# Side-chain replacements in a minibinder against a Corynebacterium DUF6668 family protein

The target was a DUF6668 family protein from Corynebacterium.

Target sequence: MPATFAPAFWLVAAHGGAGVTTLERFWLPAADASRTWPQEDDSTACVVVARSTKAGLEAAGQTILNDTGAANIVGLVVVADVPGKLPKDLMHKLRMLEEQLPVWRIGYLPKLRLVDEEQLASWQPGDEIDTSRKAKKLGLDERVPAQVVRVGDEIFTTVRAHRDQSATAQDS

Starting binder: GRTVNVMYEIKDPSQEERVKEIIREVARETLKENPDASDSKIVRKIKDRLEEEGHGFFGIHNFKIEVD

Here is the predicted structure of the unmutated complex.
């Protein structure tokens, strides 16, 4: 069956448990690429996803270096698995990755343990970010956290800018 | 009717009418089961159904589709 599927960008897990399924549920423009790499003549914008652990950042580095073919790696999303600041060693690894490509960070999301993945709220570009105190109290089944929306929107904007330059056709 | 903003892109223009029919059907079904469903939940259901039928995607262009 011919694939007519073309997300704005693909999510590529650097390792198991990276958070791709969660992000795919939050970000309507994204799709999980774990089973199918984009073909050379299709949308090939990819974002690697990894946890902010030693093993996660090492896997991210390997994925970025060893992933070949037509994939266009736009950047890396690093998802915190615990609250608090990154230890210095991990921050150093992260800074080294930032020298190679854009890196977006998503902080620890404690409310994830309170909802099933199918219950998660979703966001698409053009939705307003509600930053009110009432909105901040909402569960992840009702609202995508503002930090997650911001990262999704920055990725989408980056991908859209690249496609606009290539296609000369343009939506503003 | 209700207007739902859906971002999508179809590589095969011959499928556009079929895709729009699916979008309307899913939106109608979703609202019948949950009249208070948010736009994002409706669009999530649309995305899931399109992917099941081999039409999955969100593209990079905005447009609105009316649902009766």
């Amino acid at each position: 069956m011919p694939a007519t599927f073309a997300p704005a960008f693909w999510l590529v897990a650097a390792h198991g448990g990276a958070g791709v399924t969660t992000l795919e549920r939050f970000w309507l423009p994204a799709a999980d690429a774990s089973r199918t790499w984009p073909q050379e003549d299709d949308s090939t914008a990819c974002v690697v996803v990894a946890r902010s652990t030693k093993a996660g950042l090492e896997a991210a580095g390997q994925t970025i270096l060893n992933d070949t073919g037509a994939a266009n790696i736009v950047g890396l999303v690093v998802v915190a698995d615990v609250p608090g600041k990154l230890p210095k060693d991990l921050m150093h690894k992260l800074r080294m990755l930032e020298e190679q490509l854009p890196v977006w960070r998503i902080g620890y999301l404690p409310k994830l343990r309170l909802v099933d993945e199918e219950q998660l709220a979703s966001w698409q570009p053009g939705d307003e970010i509600d930053t009110s105190r009432k909105a901040k109290k909402l569960g992840l089944d009702e609202r995508v956290p503002a930090q997650v929306v911001r990262v999704g929107d920055e990725i989408f904007t980056t991908v859209r800018a690249h496609r606009d330059q290539s296609a000369t056709a343009q939506d503003s | 009717g209700r207007t739902v903003n859906v971002m999508y892109e179809i590589k095969d223009p011959s499928q556009e009418e079929r895709v729009k029919e699916i979008i309307r059907e899913v939106a109608r079904e979703t609202l019948k089961e949950n009249p208070d469903a948010s736009d994002s939940k409706i669009v999530r259901k649309i995305k899931d159904r399109l992917e099941e039928e081999g039409h999955g995607f969100f593209g990079i262009h905005n447009f609105k589709i009316e649902v009766d």

All structures and effects on binding were computed by modelling the interface, and none was measured.

## R44->W/E53->W

R44->W/E53->W was a predicted setback relative to the starting binder, which remained the reference. In the binder's second helix, R44 had hydrogen-bonded to target S122 and the backbone of E24 and R25, while E53 lay at the interface's edge. The new design could not be placed reliably, perhaps because tryptophan cannot reproduce arginine's network of hydrogen bonds.

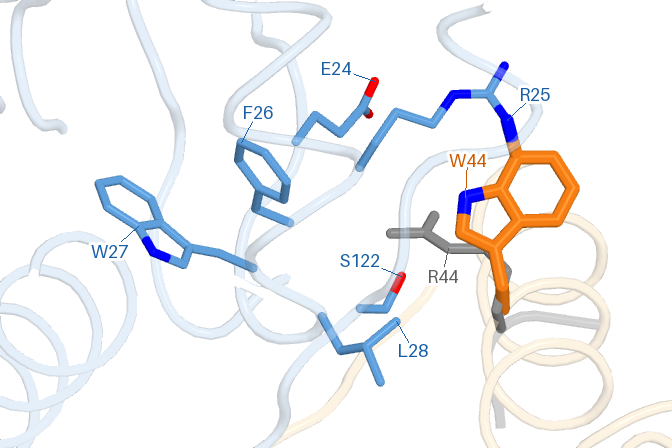
R44->W near target E24, R25, L28 and S122, with the old side chain gray, the new one orange and target residues blue. Here and below, any dashes link polar atoms that lie close in one sampled model; some don't hold up in repeat predictions, and the text doesn't count them.

## K11->N/F57->L

After K11->N/F57->L, predicted binding held steady, and the reference stood. Binder loop residue 11 traded a salt bridge with target D42 for a backbone hydrogen bond with T4 and packing against T4 and F5, possibly an even exchange. Binder residue 57 only grazed the target with either side chain.

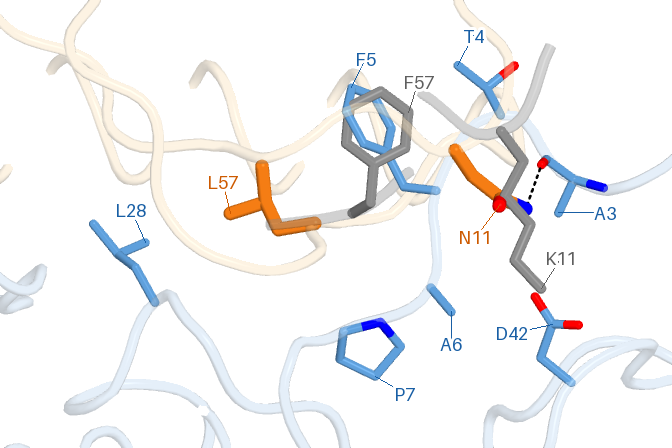
K11->N/F57->L beside target T4, F5, A6, P7 and D42.

## R44->K/G59->N

With R44->K/G59->N, the binder was predicted to bind less tightly, and the pair was dropped. No reliable pose emerged. Lysine keeps the charge of R44 but lacks its broad, hydrogen-bonding guanidinium group. Asparagine may also have constrained the binder loop at G59, which had scarcely met the target.

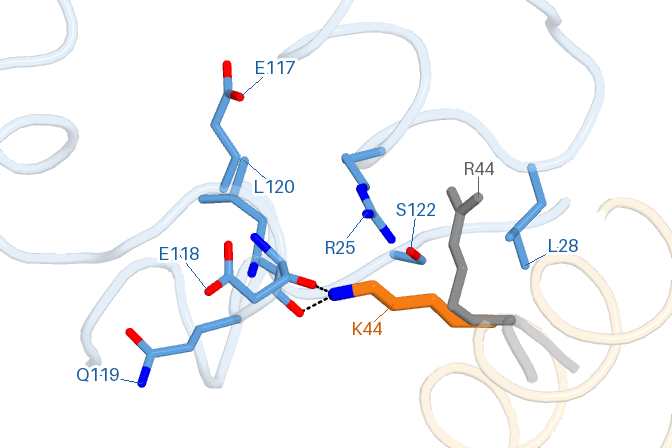
R44->K among target R25, L28, E118, L120 and S122.

## N5->K/I60->L

Given N5->K/I60->L, the target was expected to find the binder an essentially unchanged partner, so the reference stayed. K5, in the binder's first strand, added a hydrogen bond to the backbone of target G126. Loop residue 60 shifted from target A8 toward F156 and R160, retaining R163. Loss of the salt bridge between binder D48 and target R25 may have offset these gains.

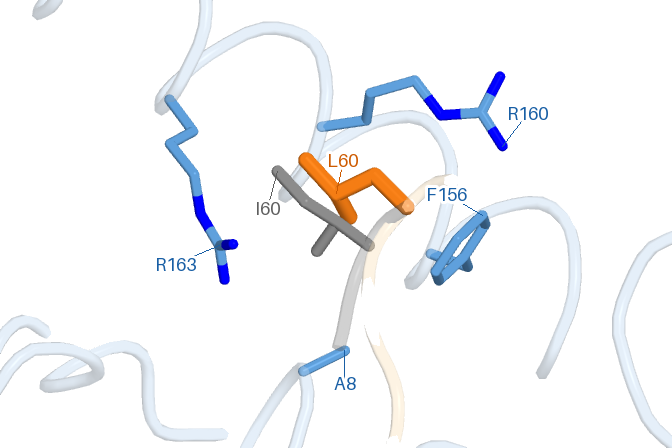
I60->L beside target A8, F156, R160 and R163.

## E9->L/I60->V

E9->L/I60->V lowered predicted binding and was not retained. Leucine removed the salt bridge from binder loop residue E9 to target R163, and the shorter V60 packed against target F156 instead of A8 and R163. Neither position now engaged that arginine, a plausible cause of the decline.

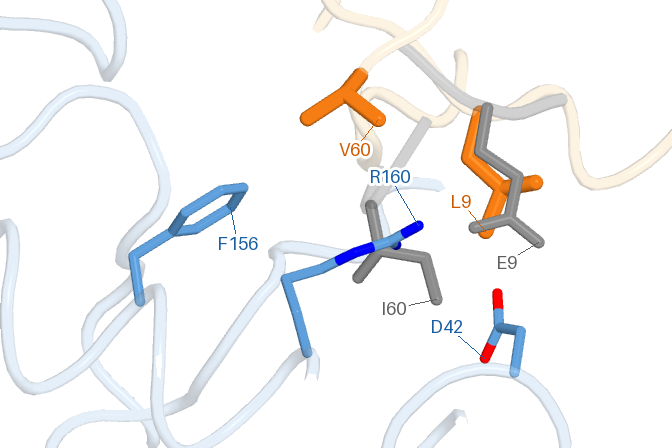
E9->L/I60->V near target D42, F156 and R160, with the old binder laid onto the new pose.

## N5->R/N62->P

N5->R/N62->P was a predicted improvement and became the reference. Binder R5 preserved the backbone hydrogen bond to target Q124, lay against Q124 and G126, bonded to the P125 backbone and formed a salt bridge with D127. Arginine's reach and charge seemed well suited to this target loop, although binder P62, without lasting contacts, could have helped by stiffening its own loop.

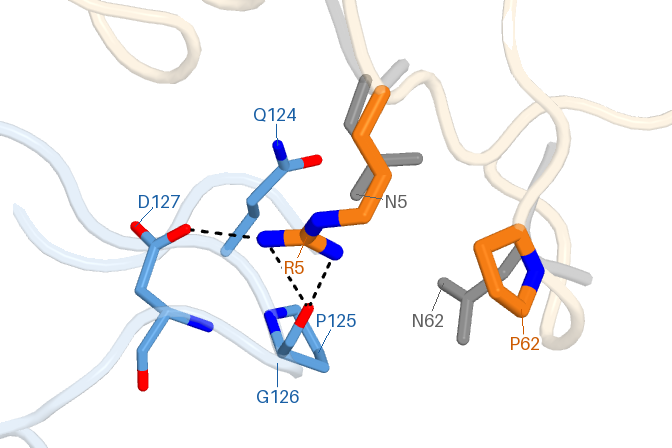
N5->R/N62->P with target Q124, P125, G126 and D127.

## R5->M/E51->R/F58->I

Under R5->M/E51->R/F58->I, predicted binding deteriorated, and the reference was kept. Binder M5 retained only the backbone bond to target Q124, and loop residue I58 lost the phenylalanine's packing on target L28 and P29. Binder R44 also gave up its bonds to the backbone of target E24 and R25. These losses apparently outweighed a salt bridge from binder R51 to target E24.

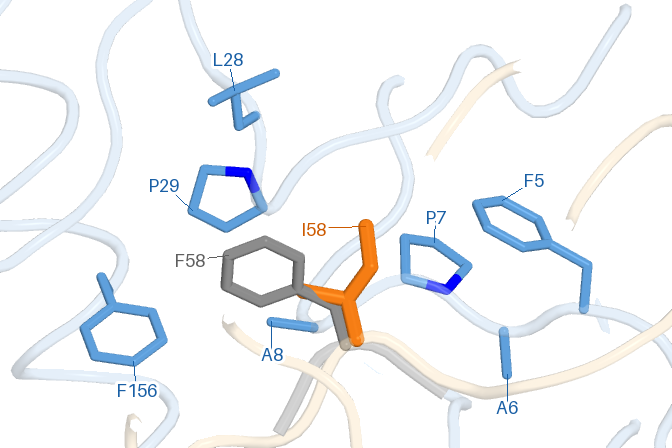
F58->I among target F5, A6, P7, L28 and P29.

## R44->W/D48->E

With R44->W/D48->E, the modelled binder held the target less tightly and was set aside. Binder W44 rested against target E24, R25 and L28 but made none of arginine's hydrogen bonds, while helical residue 48 stayed marginal. Bulk seemed a poor substitute for polar anchoring.

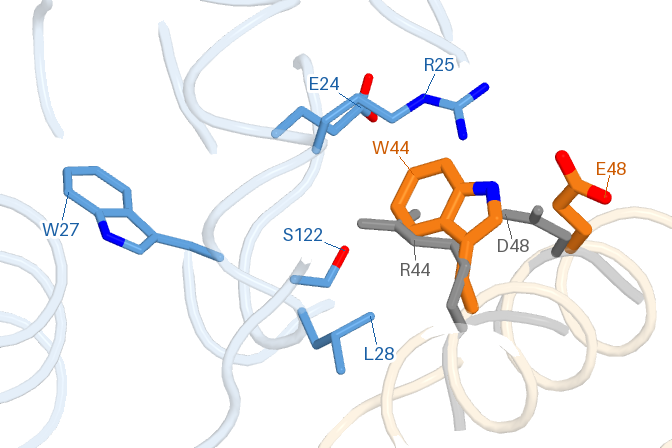
R44->W/D48->E beside target E24, R25, L28 and S122.

## I10->P/F57->G

I10->P/F57->G made the binder a tighter predicted partner, and both replacements were carried forward. In the reference, binder F57 had packed against target A6, P7, D42, S43 and R163; glycine surrendered this, and binder residue 10 had no stable contact in either form. The contacts did not explain the gain, which may have reflected more favorable loop conformations.

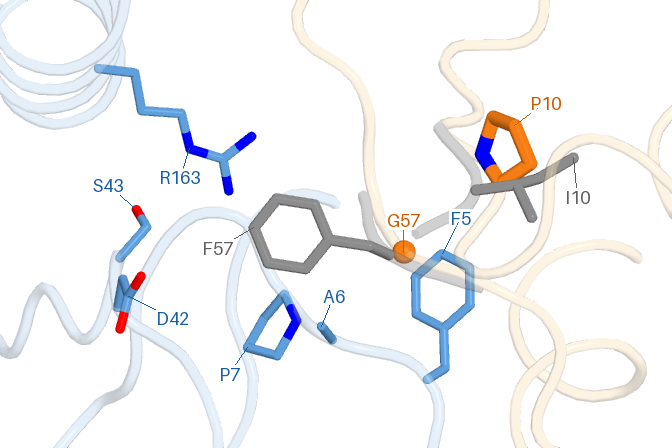
I10->P/F57->G with target F5, A6, P7, D42 and R163.

## S40->A/L50->K/E51->R

S40->A/L50->K/E51->R, all in the binder's second helix, reduced predicted binding and was discarded. Alanine removed the serine's hydrogen bond to the backbone of target S122. Binder K50 gained packing on target F5, whereas R51 exchanged such packing for a salt bridge with target E24. Binder F58 also lost touch with target F156, leaving several possible causes.

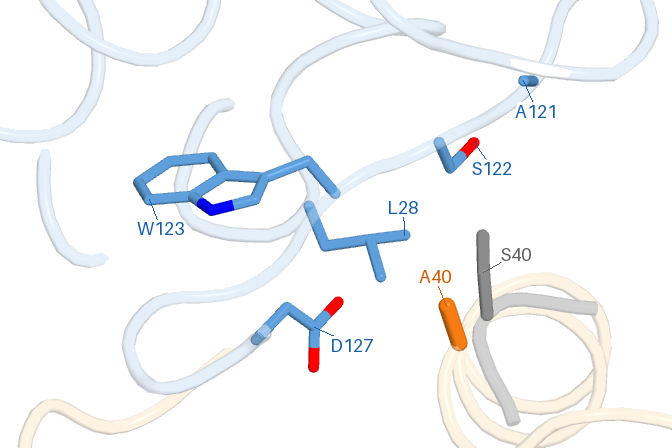
S40->A near target L28, S122 and D127.

## S40->G/R44->S

S40->G/R44->S was a large predicted setback, and the reference stood. Both binder positions lost their hydrogen bonds, and binder F58 withdrew from target P125 and F156. Serine was probably too short to stand in for arginine, and glycine may have weakened the helix.

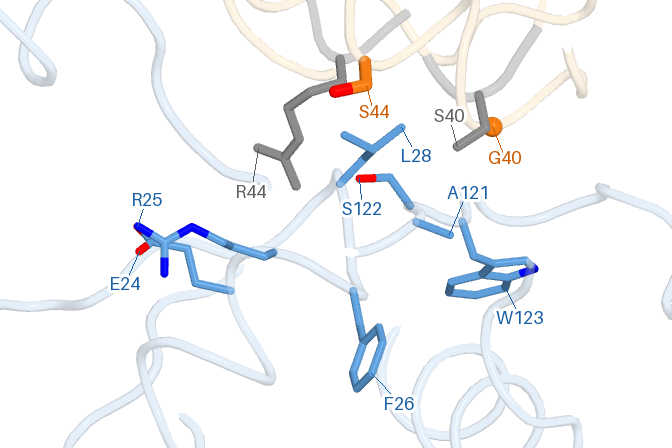
S40->G/R44->S beside target E24, R25, L28 and S122.

## M7->L/R44->E

After M7->L/R44->E, predicted binding deteriorated sharply, and neither was kept. The binder had no dependable placement. Glutamate cannot donate hydrogen bonds to the target backbone carbonyls that R44 had engaged, and branched leucine may have fitted target P125 and F156 less well than the binder's flexible M7.

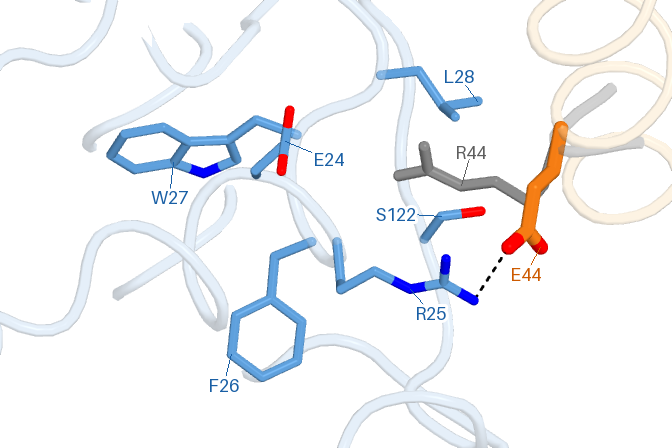
R44->E among target E24, R25, L28 and S122.

## E9->K/K47->L

With E9->K/K47->L, the binder was predicted to bind far less tightly, leaving the reference in place. Its position on the target was uncertain. Binder K9 would have put a positive charge where glutamate had paired with target R163. In the binder helix, leucine could not supply the hydrogen bonds from K47 to the backbone of target L28 and A30.

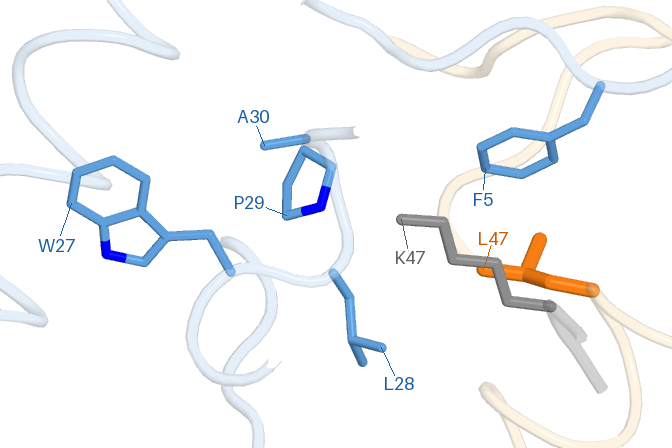
K47->L near target F5, L28, P29 and A30.

## R44->F/K47->R

R44->F/K47->R made the binder a much looser predicted partner and was rejected. Binder F44 retained only packing on target R25, while R47 kept the backbone bond to target L28 but lost that to A30. The helix appeared to depend on the particular hydrogen-bonding geometry of the original pair.

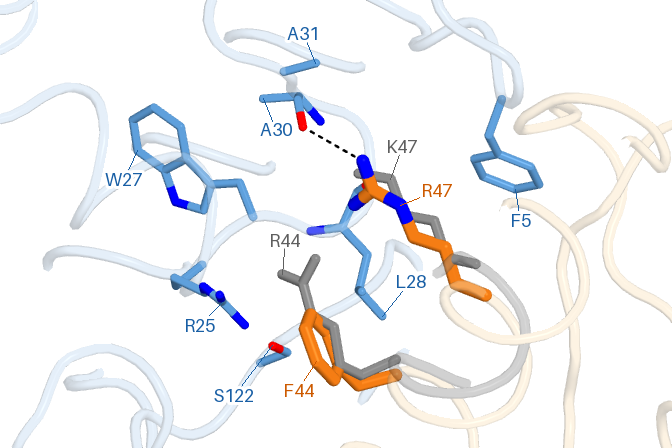
R44->F/K47->R beside target F5, R25, L28, A30 and S122.

## V6->L/F58->Y/I60->R

V6->L/F58->Y/I60->R sent predicted binding steeply down, and the reference was retained. Binder strand residue 6 remained peripheral. Binder Y58 no longer packed on target P7, P125 or F156, and R60 also left F156, though it formed a salt bridge with target D164. Polar groups seemed ill suited to this hydrophobic patch.

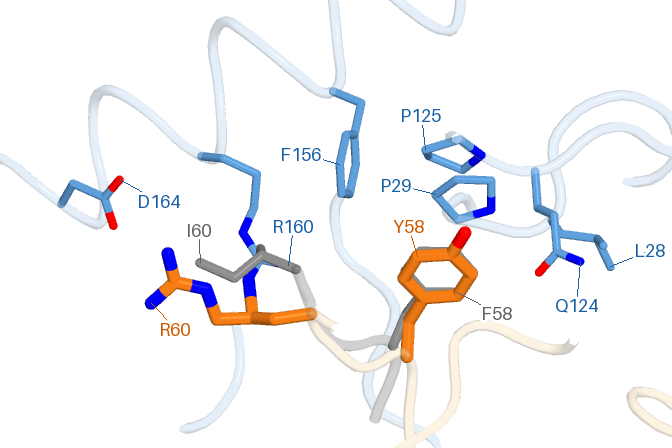
F58->Y/I60->R near target L28, P29, P125, F156, R160 and D164.

## R24->K/H55->Y/I60->L

R24->K/H55->Y/I60->L was a predicted improvement and supplied the next reference. Binder L60 packed on target R160 and R163 rather than F156 and R160. K24, in the binder's first helix, made no persistent contact, and loop residue Y55 merely brushed the target, but neighboring G54 gained a backbone hydrogen bond with target T4. Since I60->L had earlier been part of a neutral design, leucine could not be credited alone.

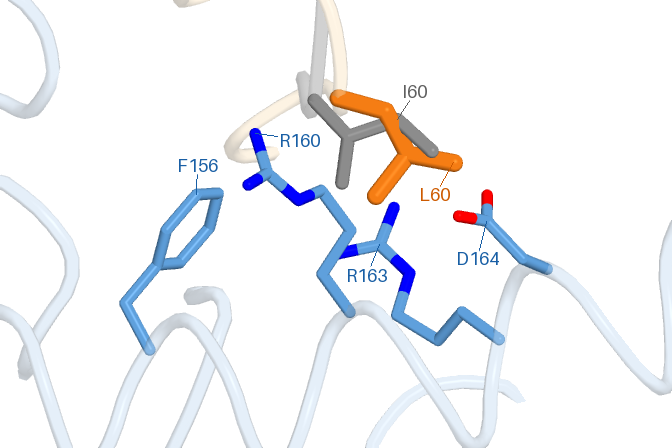
I60->L beside target F156, R160 and R163.

## V43->A/L60->F

After V43->A/L60->F, predicted binding improved, and the pair entered the reference. Binder F60 spread across target A8, F156, V159, R160 and R163, whereas helical A43 gave up valine's packing on target L28. The ring, suited to both hydrophobic side chains and arginine stems, was the likelier source of the gain, though it was not tested alone.

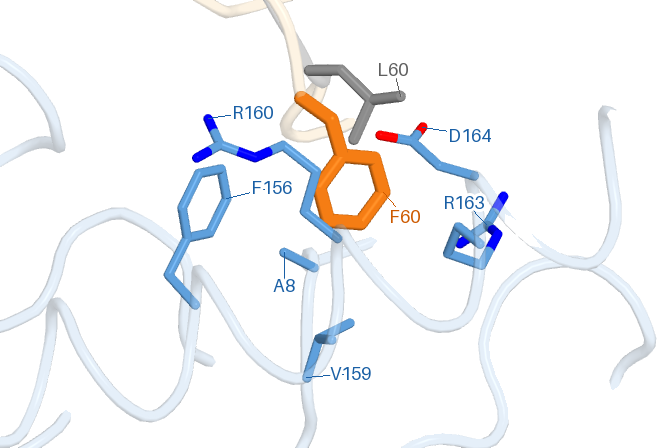
L60->F among target A8, F156, V159, R160 and R163.

## A43->H/R44->K

With A43->H/R44->K, the binder was expected to bind less tightly, so the reference was kept. Binder H43 added packing on target L28 and Q124. Binder K44 turned to the backbone of target E118 and L120, abandoning arginine's bonds to E24, R25 and S122. Positive charge alone appeared insufficient.

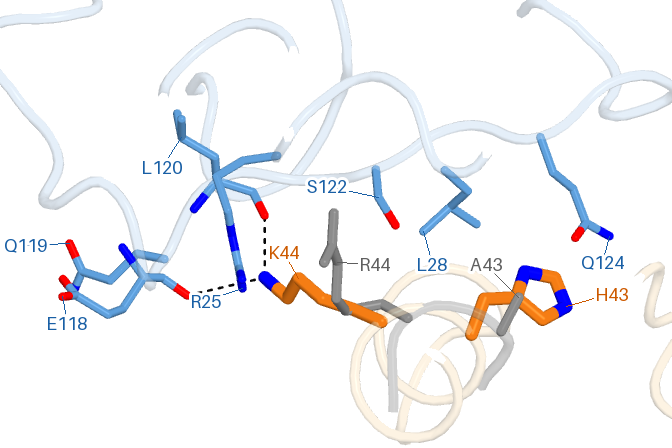
A43->H/R44->K near target R25, L28, E118, L120, S122 and Q124.

## G56->N/F60->M

G56->N/F60->M gave the target a looser predicted partner and was not adopted. Binder loop residue N56 kept its backbone bond with target A6 and added packing on F5. Binder M60 gained a backbone hydrogen bond to target R160 but no longer reached V159. Methionine may have filled the site less well, or the loop may have needed glycine's flexibility.

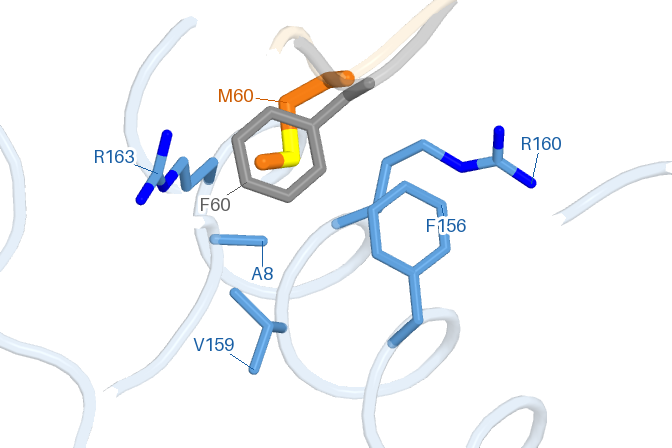
F60->M beside target A8, F156, V159, R160 and R163.

## The resulting binder

The best design was the reference established by V43->A/L60->F. Relative to the start it carried N5->R/I10->P/R24->K/V43->A/H55->Y/F57->G/I60->F/N62->P, and it was predicted to bind far better, through a confidently modelled interface.

Final binder: GRTVRVMYEPKDPSQEERVKEIIKEVARETLKENPDASDSKIARKIKDRLEEEGYGGFGFHPFKIEVD

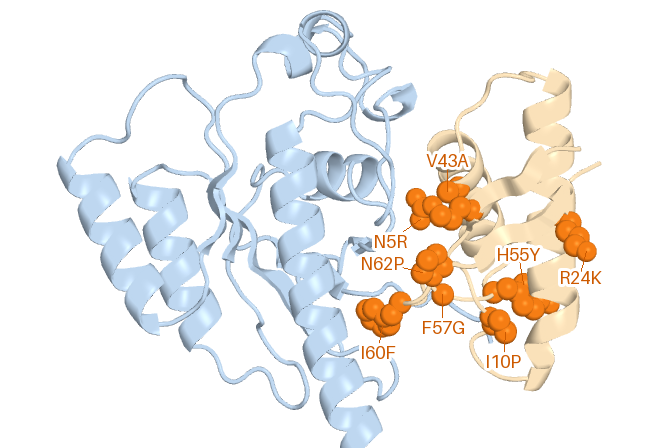
The whole final complex, with the target pale blue, the binder pale orange and side chains differing from the start as orange spheres.

## What the predictions favored

The predictions favored long, basic hydrogen-bond donors at three binder positions: R5 against target Q124 to D127, R44 against target E24, R25 and S122, and K47 against the backbone of target L28 and A30. Every design replacing R44 fared worse, even with lysine, although each also carried another replacement.

They also favored hydrophobic side chains around target F156, supplied by binder M7, F58 and F60, with phenylalanine preferred at both 58 and 60. Binder Y8, L50 and E51 covered target F5, while the backbone at binder 56 and 58 paired with target A6.

Replacements to avoid, judging from these combined changes, were those that removed the helix's hydrogen bonds, put smaller or more polar side chains at binder 58 and 60, or eliminated the acid at binder 9. A new salt bridge to target E24 or D164 did not make up for such losses in predicted binding.